# Shaping a nanobody against a Burkholderiales transcriptional regulator

The target was a transcriptional regulator from Burkholderiales, or possibly one domain of it: MINMSTQTSTFDAQGIPSGFGQRLKEERKRLKFSQESFATIGGVKRLAQLQYESEASTPTVRYLSAIGAAGVDLSYLLFGMKTQSGTISPEKQEQIESRAFEWVEECANARQDGKLSAEMRRFLYQMIKGVLIQIELGKYPANFDIDLLKTQQIASLGKG

The starting binder was a nanobody of 119 residues: QVQLVESGGGLVQAGGSLRLSCAASGSTYFTISKGWYRQAPGKQRELVATIIFNFLIDYADSVKGRFTISRDNAKNTVYLQMNSLKPEDTAVYYCRHRLLTLGGSDDYWGQGTQVTVSS

Here is the predicted structure of the unmutated complex.
């Protein structure tokens, strides 16, 4: 299992996005889960869930994928940018999916050994596709930088 | 339009250290990767270190254990800490950002900063 925070393919020491724990708690409550039931969905024990919500430890890609499948808005969790539903033509959907696959391959090719695990490929694909969909819907600016937006998100967390 | 400006290069004796900085300015884009590349005279540009999707960190074998990539999100700045420098590390070092777009230009390079390691 790849751990996003503690192996050679990691968040760096500043890798937990600021506000991650609060947004995780918000999403859990929005979906009406207790810490214990949500931890079970994520494949961890309650203590680990408490540590994630307090930002005392970093979750794995497996955990993030599992809670995303249960309805957590991963883009909001990781980037502070809520997703919105909308209609995308089948042609644009196909273009977005093709583009997401291309970027996953480029991520792999930027690695020293040219490899990404299937679990990491699936996670990256879903995250990149989600961002591209939101750009197409006009909800994310086409030129936003996650790092700059996270800084701005700290300042704007109480707005709405 | 994104502008990337490297700094921190210079002349250093073997065994010494340098810290390179890459400040990004201009329009913000969703950044897929940030990295450092280098090109020695007569050689092809090669990867040194990269941060992919803000969390996958990788290094060329030749620098692993000696170089550390890091970032300061508030300053939109990426760093390369280079320790135990060797004459073989002499090169122009370039910062690279790859930005996610639906179909436009997504690849940006700085102008480079010279690192010279003398024996």
């Amino acid at each position: 299992m790849i751990n996003m925070s503690t192996q050679t393919s990691t968040f760096d020491a500043q890798g937990i996005p600021s506000g991650f724990g609060q947004r995780l708690k918000e999403e859990r409550k929005r979906l009406k889960f207790s810490q214990e039931s949500f931890a079970t969905i994520g494949g961890v024990k309650r203590l680990a869930q408490l540590q994630y919500e307090s930002e005392a430890s970093t979750p794995t890609v497996r955990y993030l994928s599992a809670i995303g499948a249960a309805g957590v808005d991963l883009s909001y969790l990781l980037f502070g940018m809520k997703t919105q539903s909308g209609t995308i033509s089948p042609e644009k959907q196909e273009q977005i999916e093709s583009r997401a696959f291309e970027w996953v391959e480029e991520c792999a090719n930027a690695r020293q050994d040219g490899k990404l695990s299937a679990e990491m490929r699936r996670f990256l694909y879903q995250m990149i596709k989600g961002v591209l969909i939101q750009i197409e819907l006009g909800k994310y600016p086409a030129n936003f930088d996650i790092d700059l937006l996270k800084t701005q998100q700290i300042a704007s967390l109480g707005k709405g | 339009q994104v502008q990337l400006v490297e700094s921190g290069g210079g002349l250093v004796q073997a065994g010494g250290s340098l810290r390179l900085s890459c400040a990004a300015s201009g329009s913000t884009y969703f950044t897929i990767s940030k990295g450092w590349y280098r090109q020695a005279p007569g050689k092809q540009r090669e990867l040194v270190a990269t941060i992919i999707f803000n969390f996958l960190i990788d290094y060329a074998d030749s620098v692993k254990g000696r170089f550390t990539i890091s970032r300061d999100n508030a300053k939109n700045t990426v760093y390369l800490q280079m320790n135990s420098l060797k004459p073989e590390d002499t090169a122009v070092y370039y910062c690279r950002h790859r930005l996610l777009t639906l179909g436009g230009s997504d690849d940006y390079w700085g102008q480079g900063t010279q690192v010279t390691v003398s024996s």

The site centred on a hydrophobic surface of the target's helices, including Phe79, Trp103, Leu124 and Ile128. Charged target residues such as Arg99, Glu106 and Arg111 bordered it, as did loops around Asp12 and Phe144. The nanobody engaged it with all three complementarity-determining regions (CDRs) and some framework residues. Numbering is sequential along each chain and follows no antibody scheme.

All structures and binding outcomes here were computed predictions, not measurements. Each trial mutated the best design so far, called the incumbent, and was compared with it.

## The hydrophobic centre and its polar rim

Trial 1 combined Y29P in CDR1 with F53N in CDR2, and the prediction was a probable loss in affinity. The binder's Phe53 had nestled among target residues Phe79, Leu124, Met127 and Ile128, whereas the smaller, polar asparagine kept only Leu124. Proline, which has no amide hydrogen, gave up the backbone hydrogen bonds that Tyr29 had made with the target's Asn143 and Asp145. Either loss could have been responsible, and the pair was discarded.

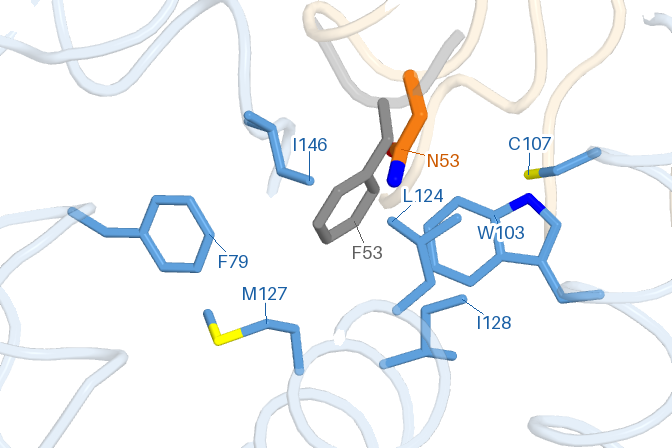
F53N among target residues Phe79, Leu124, Met127 and Ile128, with the old side chain gray, the new one orange and the target's residues blue. The close-ups each come from a single predicted structure, whose polar contacts are dashed; the description keeps to bonds found in a majority of the models.

Once D58E in CDR2 and R98Y in CDR3 were in the sequence, in trial 2, predicted affinity was lower. The binder's Asp58 had formed a salt bridge with the target's Arg111, while its Arg98 had paired with the target's Glu106 and lain against Trp103. Tyrosine cannot supply that positive charge, which suggests one cause. However, the mutant could not be placed reliably on the target, so its contacts were unknown. Neither mutation was kept.

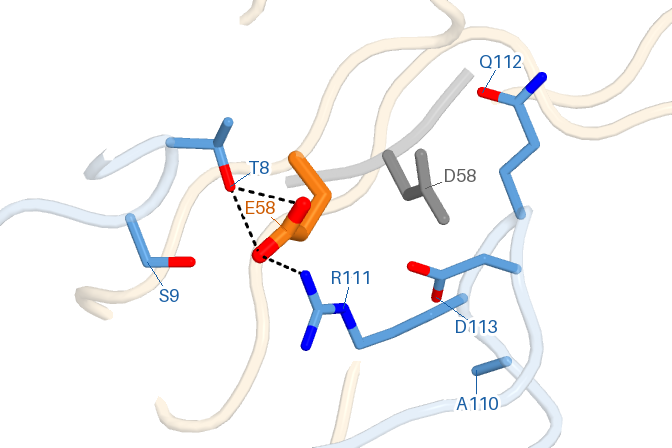
D58E beside target residues Arg111, Gln112 and Asp113.

Incorporating D58S alone, in trial 3, left modelled affinity about the same. Serine only grazed the target's Ala110 and Arg111, giving up the salt bridge and a hydrogen bond to the Gln112 backbone. It also removed a negative charge from beside the target's Asp113, so lost attraction and relieved repulsion may have cancelled. The starting design remained the incumbent.

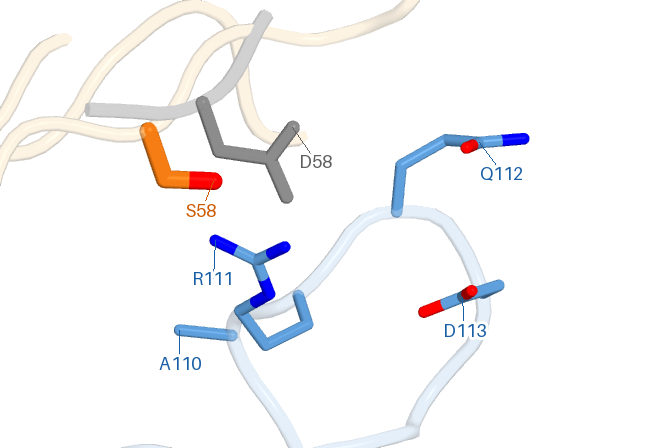
D58S with target residues Ala110, Arg111, Gln112 and Asp113.

When N54D was applied to CDR2 in trial 4, predicted binding stayed flat. The binder's Asn54 had made a hydrogen bond to the target's Asp147, and aspartate replaced it with a close approach of like charges. That change would ordinarily be unfavorable, so the contacts did not explain the tolerance. Asn54 was retained.

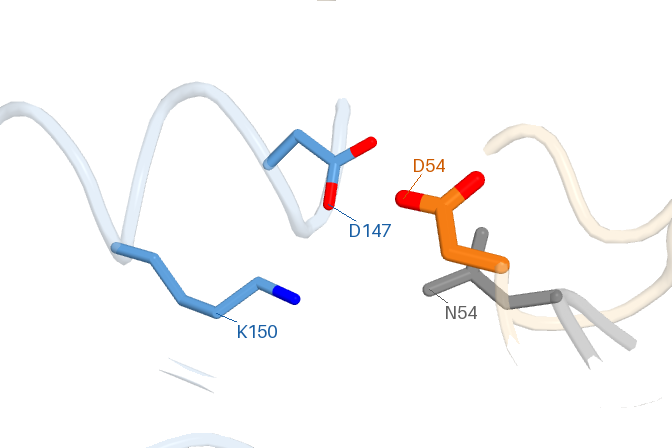
N54D near target residues Asp147 and Lys150.

With F53L in CDR2 and L102E in CDR3, the modelled association seemed to deteriorate in trial 5. Leucine offered less surface than phenylalanine to the hydrophobic centre, and glutamate put a charge where the binder's Leu102 had met the target's Ile96 and Leu132. Both were plausible penalties, but no dependable structure emerged to show the new contacts. The pair was set aside.

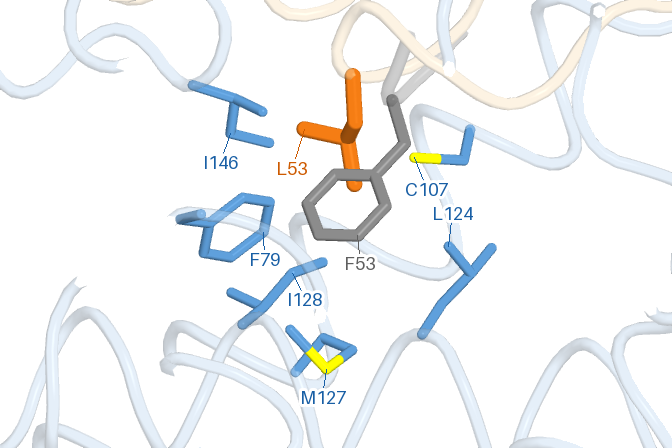
F53L amid target residues Phe79, Leu124, Met127 and Ile128.

## CDR3 at the target's Trp103

With L99S and L100P, the binder of trial 6 ranked above the incumbent in predicted binding. Its Leu99 had merely brushed the target's Trp103, and serine made no lasting contact. Its Leu100 had reached target residues Trp103, Ile128, Val131 and Leu132, of which proline kept only Trp103.

Although the binder's Phe55 picked up the target's Ile16, contacts were mostly lost, and they did not account for the gain. Proline may have stiffened the loop in a useful shape, but neither mutation was tested alone. Both were carried forward.

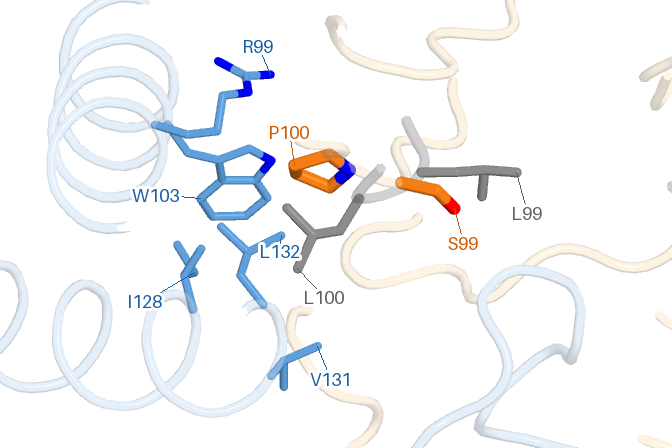
L99S and L100P facing target residues Trp103, Ile128, Val131 and Leu132.

## The target's flanking loops and Arg99

The prediction for T31P in CDR1, trial 7, was a probable loss in affinity. The binder's Thr31 had lightly touched the target's Phe144, Asp145 and Ile146, while proline skimmed only Asp145. The binder's Phe55 also lost the target's Ile16. Since the threonine contacts were so faint, the cost may have come from restricting the CDR1 backbone. Thr31 stayed.

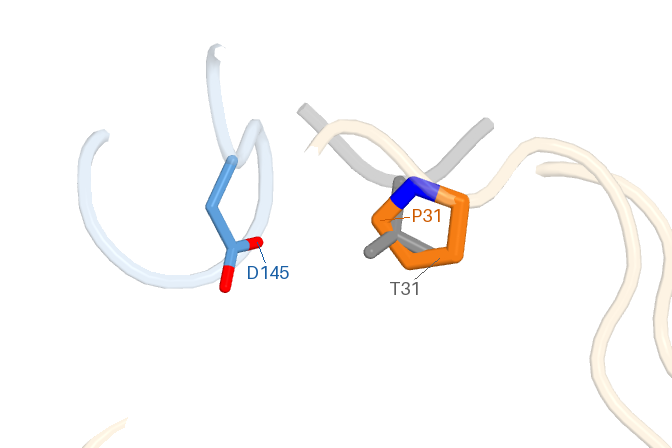
T31P next to target residue Asp145.

Once I57T was in CDR2, in trial 8, computed affinity was higher. The binder's Ile57 had rested against the target's Asp12 and shared a backbone hydrogen bond with Thr10, yet threonine held no persistent contact. Elsewhere, the binder's Pro100 gained the target's Ile128, and its Tyr29 lost a backbone bond to the target's Asp145. A smaller, more polar residue may have suited this polar edge, although the contacts gave no clear reason. I57T joined the incumbent.

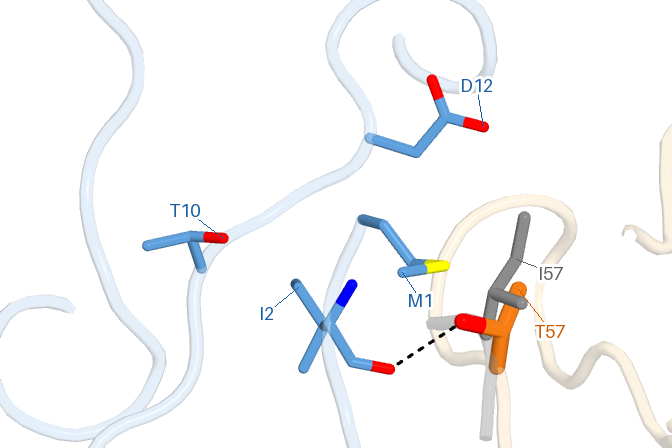
I57T with target residues Met1, Ile2, Thr10 and Asp12.

Incorporating Y29P and T31I in trial 9 did not appreciably alter predicted affinity. The binder's Tyr29 had leaned on the target's Asn143, and proline made only glancing contact from Ala142 to Phe144. Isoleucine just reached the target's Phe144, where threonine had by then lacked a steady partner. The binder shifted, gaining some CDR2 contacts and losing others, and the pair was not adopted. The tolerance of Y29P here pointed toward F53N as the liability in trial 1, though the backgrounds differed.

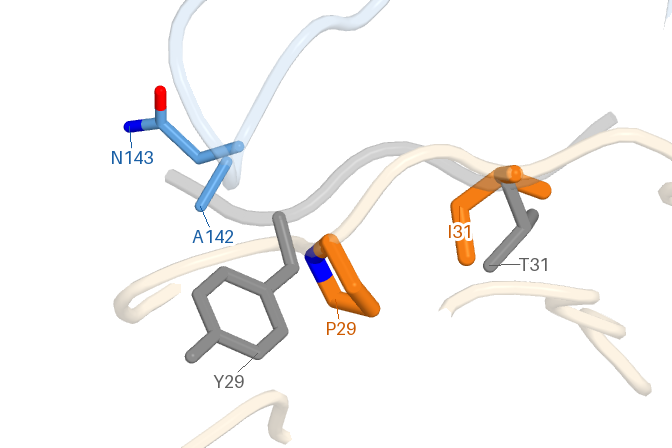
Y29P and T31I near target residues Ala142 and Asn143, with the old binder laid onto the new pose.

When Y59W in CDR2 and G104I in CDR3 were applied in trial 10, predicted binding fell sharply. Neither aromatic residue at position 59 held the target, and isoleucine lost glycine's faint contact with the target's Arg99. As the binder moved, its Pro100, Thr101 and Leu102 lost contacts with the target's Ile128, Arg99 and Gln95, respectively. Replacing a flexible glycine with a branched residue may have distorted CDR3, but the bulky tryptophan could also have contributed. Both were rejected.

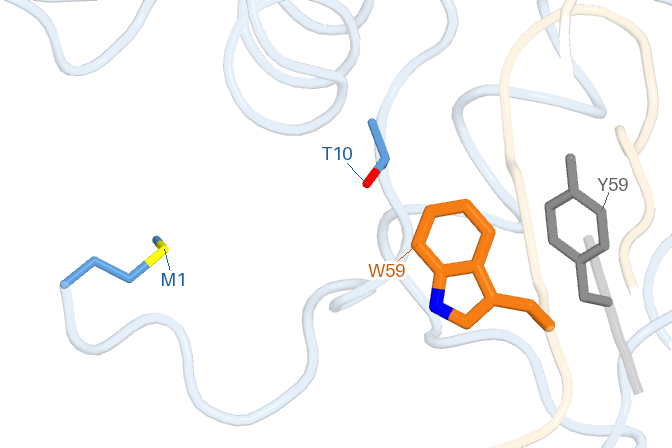
Y59W with target residues Met1 and Thr10.

## The target's face from Trp103 to Arg111

With S33I in CDR1, the modelled association seemed to improve in trial 11. Serine had contacted only the target's Trp103, whereas isoleucine extended along the helix to Glu106, Cys107 and Ala110 as well. The binder settled into a shifted position, shedding a few contacts while its Lys34 gained a salt bridge to the target's Asp145. The larger hydrophobic side chain probably filled space that serine had left open. This single mutation was kept.

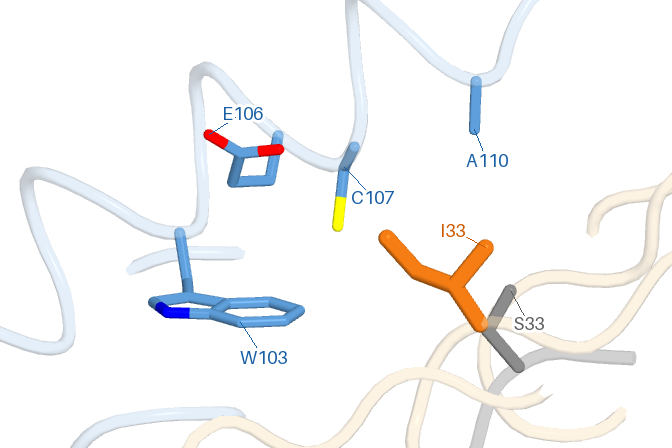
S33I against target residues Trp103, Glu106, Cys107 and Ala110.

With L56G in CDR2 and D106L in CDR3, the binder of trial 12 ranked far below the incumbent in predicted binding. Its Leu56 had lain against the target's Arg111 and Met120, and its Asp106 had formed a salt bridge with the target's Arg99 while touching Trp103. Neither replacement held a steady contact. The pose changed, and the binder's Phe53 lost the target's Met127. Lost packing, a looser CDR2 and the missing charge were all possible causes, and the incumbent stood.

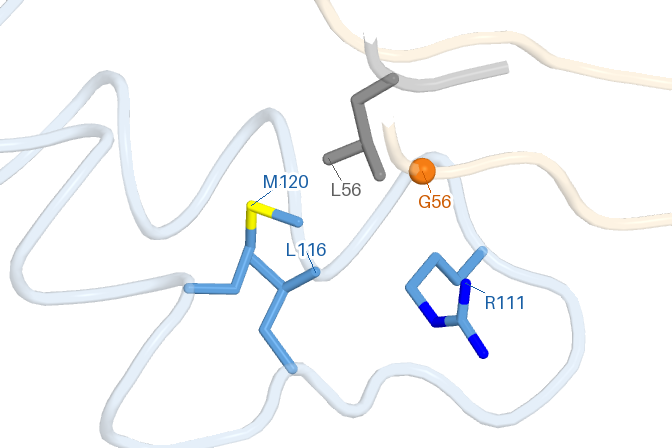
L56G beside target residues Arg111, Leu116 and Met120.

For I51T and I52M in CDR2, trial 13, the computed verdict was a probable loss in affinity. Threonine gave up a marginal contact with the target's Gln14, while methionine kept isoleucine's contact with Cys107 and added Arg111. However, the binder's Ile33 and Thr50 lost their packing against the target's Glu106 and Ala110, respectively. The longer methionine may have crowded these neighbours, or threonine may have weakened the support beneath CDR2. Both isoleucines were retained.

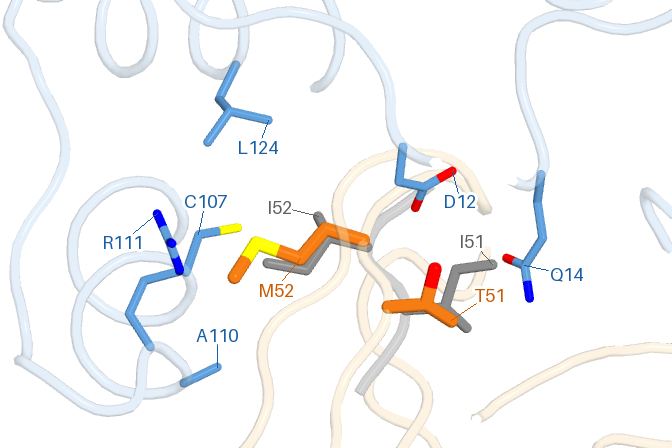
I51T and I52M near target residues Gln14, Cys107, Ala110 and Arg111.

Once P100F and D106Y were in CDR3, in trial 14, predicted affinity was higher. The binder's Pro100 had contacted the target's Trp103 and Ile128, with a backbone hydrogen bond to Arg99. Phenylalanine instead lay against Arg99, Trp103 and Leu132, a cationic and hydrophobic setting that suits an aromatic ring. In CDR1, Phe30 gained the target's Leu132, and Thr31 took over the backbone bond to the target's Phe144.

The binder's Tyr106 made no stable contact, so the design improved despite losing the salt bridge to the target's Arg99. That made the lost bridge a less convincing explanation for trial 12. Both mutations were adopted, and the credit belonged to the pair.

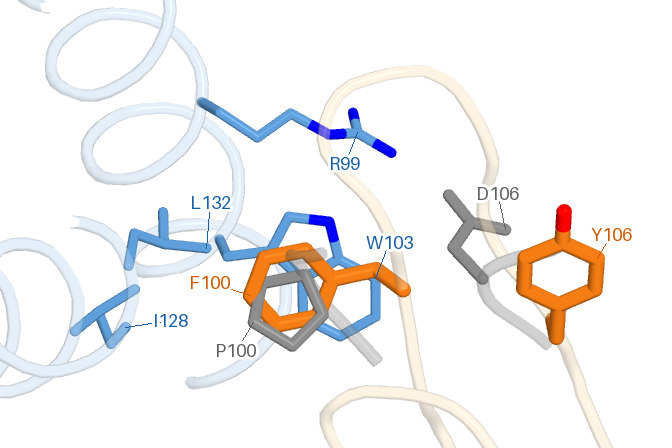
P100F and D106Y with target residues Arg99, Trp103, Ile128 and Leu132.

## The pocket at the tip of CDR2

Incorporating F55R in CDR2 and G103N in CDR3, in trial 15, greatly reduced predicted affinity. The binder's Phe55 had sat among target residues Phe11, Leu78, Phe123 and Leu124, with a backbone bond to Asp12. Arginine kept Phe11 but turned toward Gly15 and Phe79, bringing its charge close to the target's Lys150.

Arginine did form hydrogen bonds to the target backbone, and the binder's Asn103 bonded to the target's Gln95 where glycine had only brushed Arg99. These polar gains probably could not repay the lost hydrophobic packing, although removing the glycine may also have strained CDR3. Neither mutation was kept.

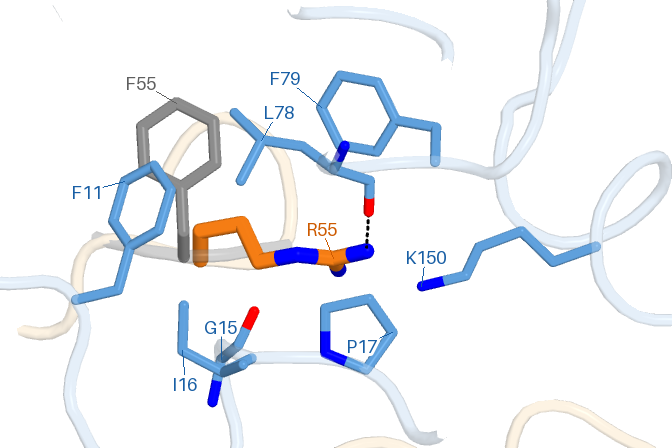
F55R among target residues Phe11, Gly15, Leu78, Phe79 and Lys150.

## The whole interface

The best design came from trial 14 and ranked far above the start in predicted binding. It carried S33I, I57T, L99S, L100F (by way of proline) and D106Y.

Its sequence was: QVQLVESGGGLVQAGGSLRLSCAASGSTYFTIIKGWYRQAPGKQRELVATIIFNFLTDYADSVKGRFTISRDNAKNTVYLQMNSLKPEDTAVYYCRHRSFTLGGSYDYWGQGTQVTVSS

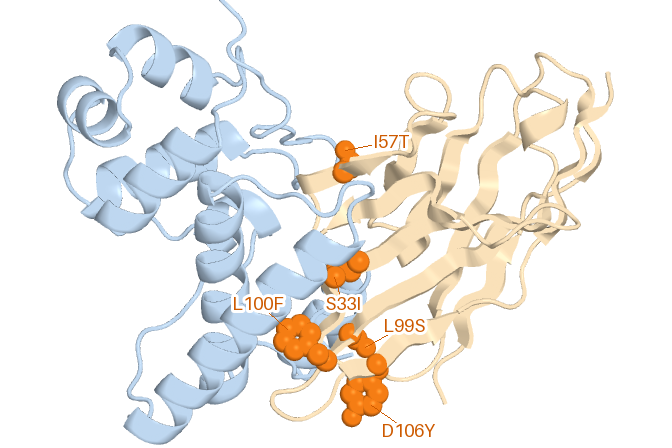
The final complex, with the target pale blue, the binder pale orange and the side chains that differ from the start as orange spheres.

The predictions favored a binder that covered the target's helices with large hydrophobic side chains. In CDR2, Phe53 and Phe55 occupied the surface around the target's Leu124, flanked by Ile52 and Leu56. The binder's Ile32, Ile33 and Phe100 gathered around the target's Trp103, and its Phe30 and Leu102 met the target's Leu132. The cleanest evidence, from single mutations, supported isoleucine over serine at position 33 and threonine over isoleucine at the edge position 57.

Around this centre, the favored design set its Lys34, Arg71 and Arg98 against acidic target residues and offered CDR3 backbone hydrogen bonds to the target's Arg99. Acidic side chains at binder positions 58 and 106 appeared dispensable. The predictions argued against proline at position 31. Less certainly, because the mutations came in pairs, they also argued against shrinking the hydrophobic residues at 53 and 56, putting charge at 55 or 102, lengthening Ile52, removing Arg98, or replacing the glycines at 103 and 104.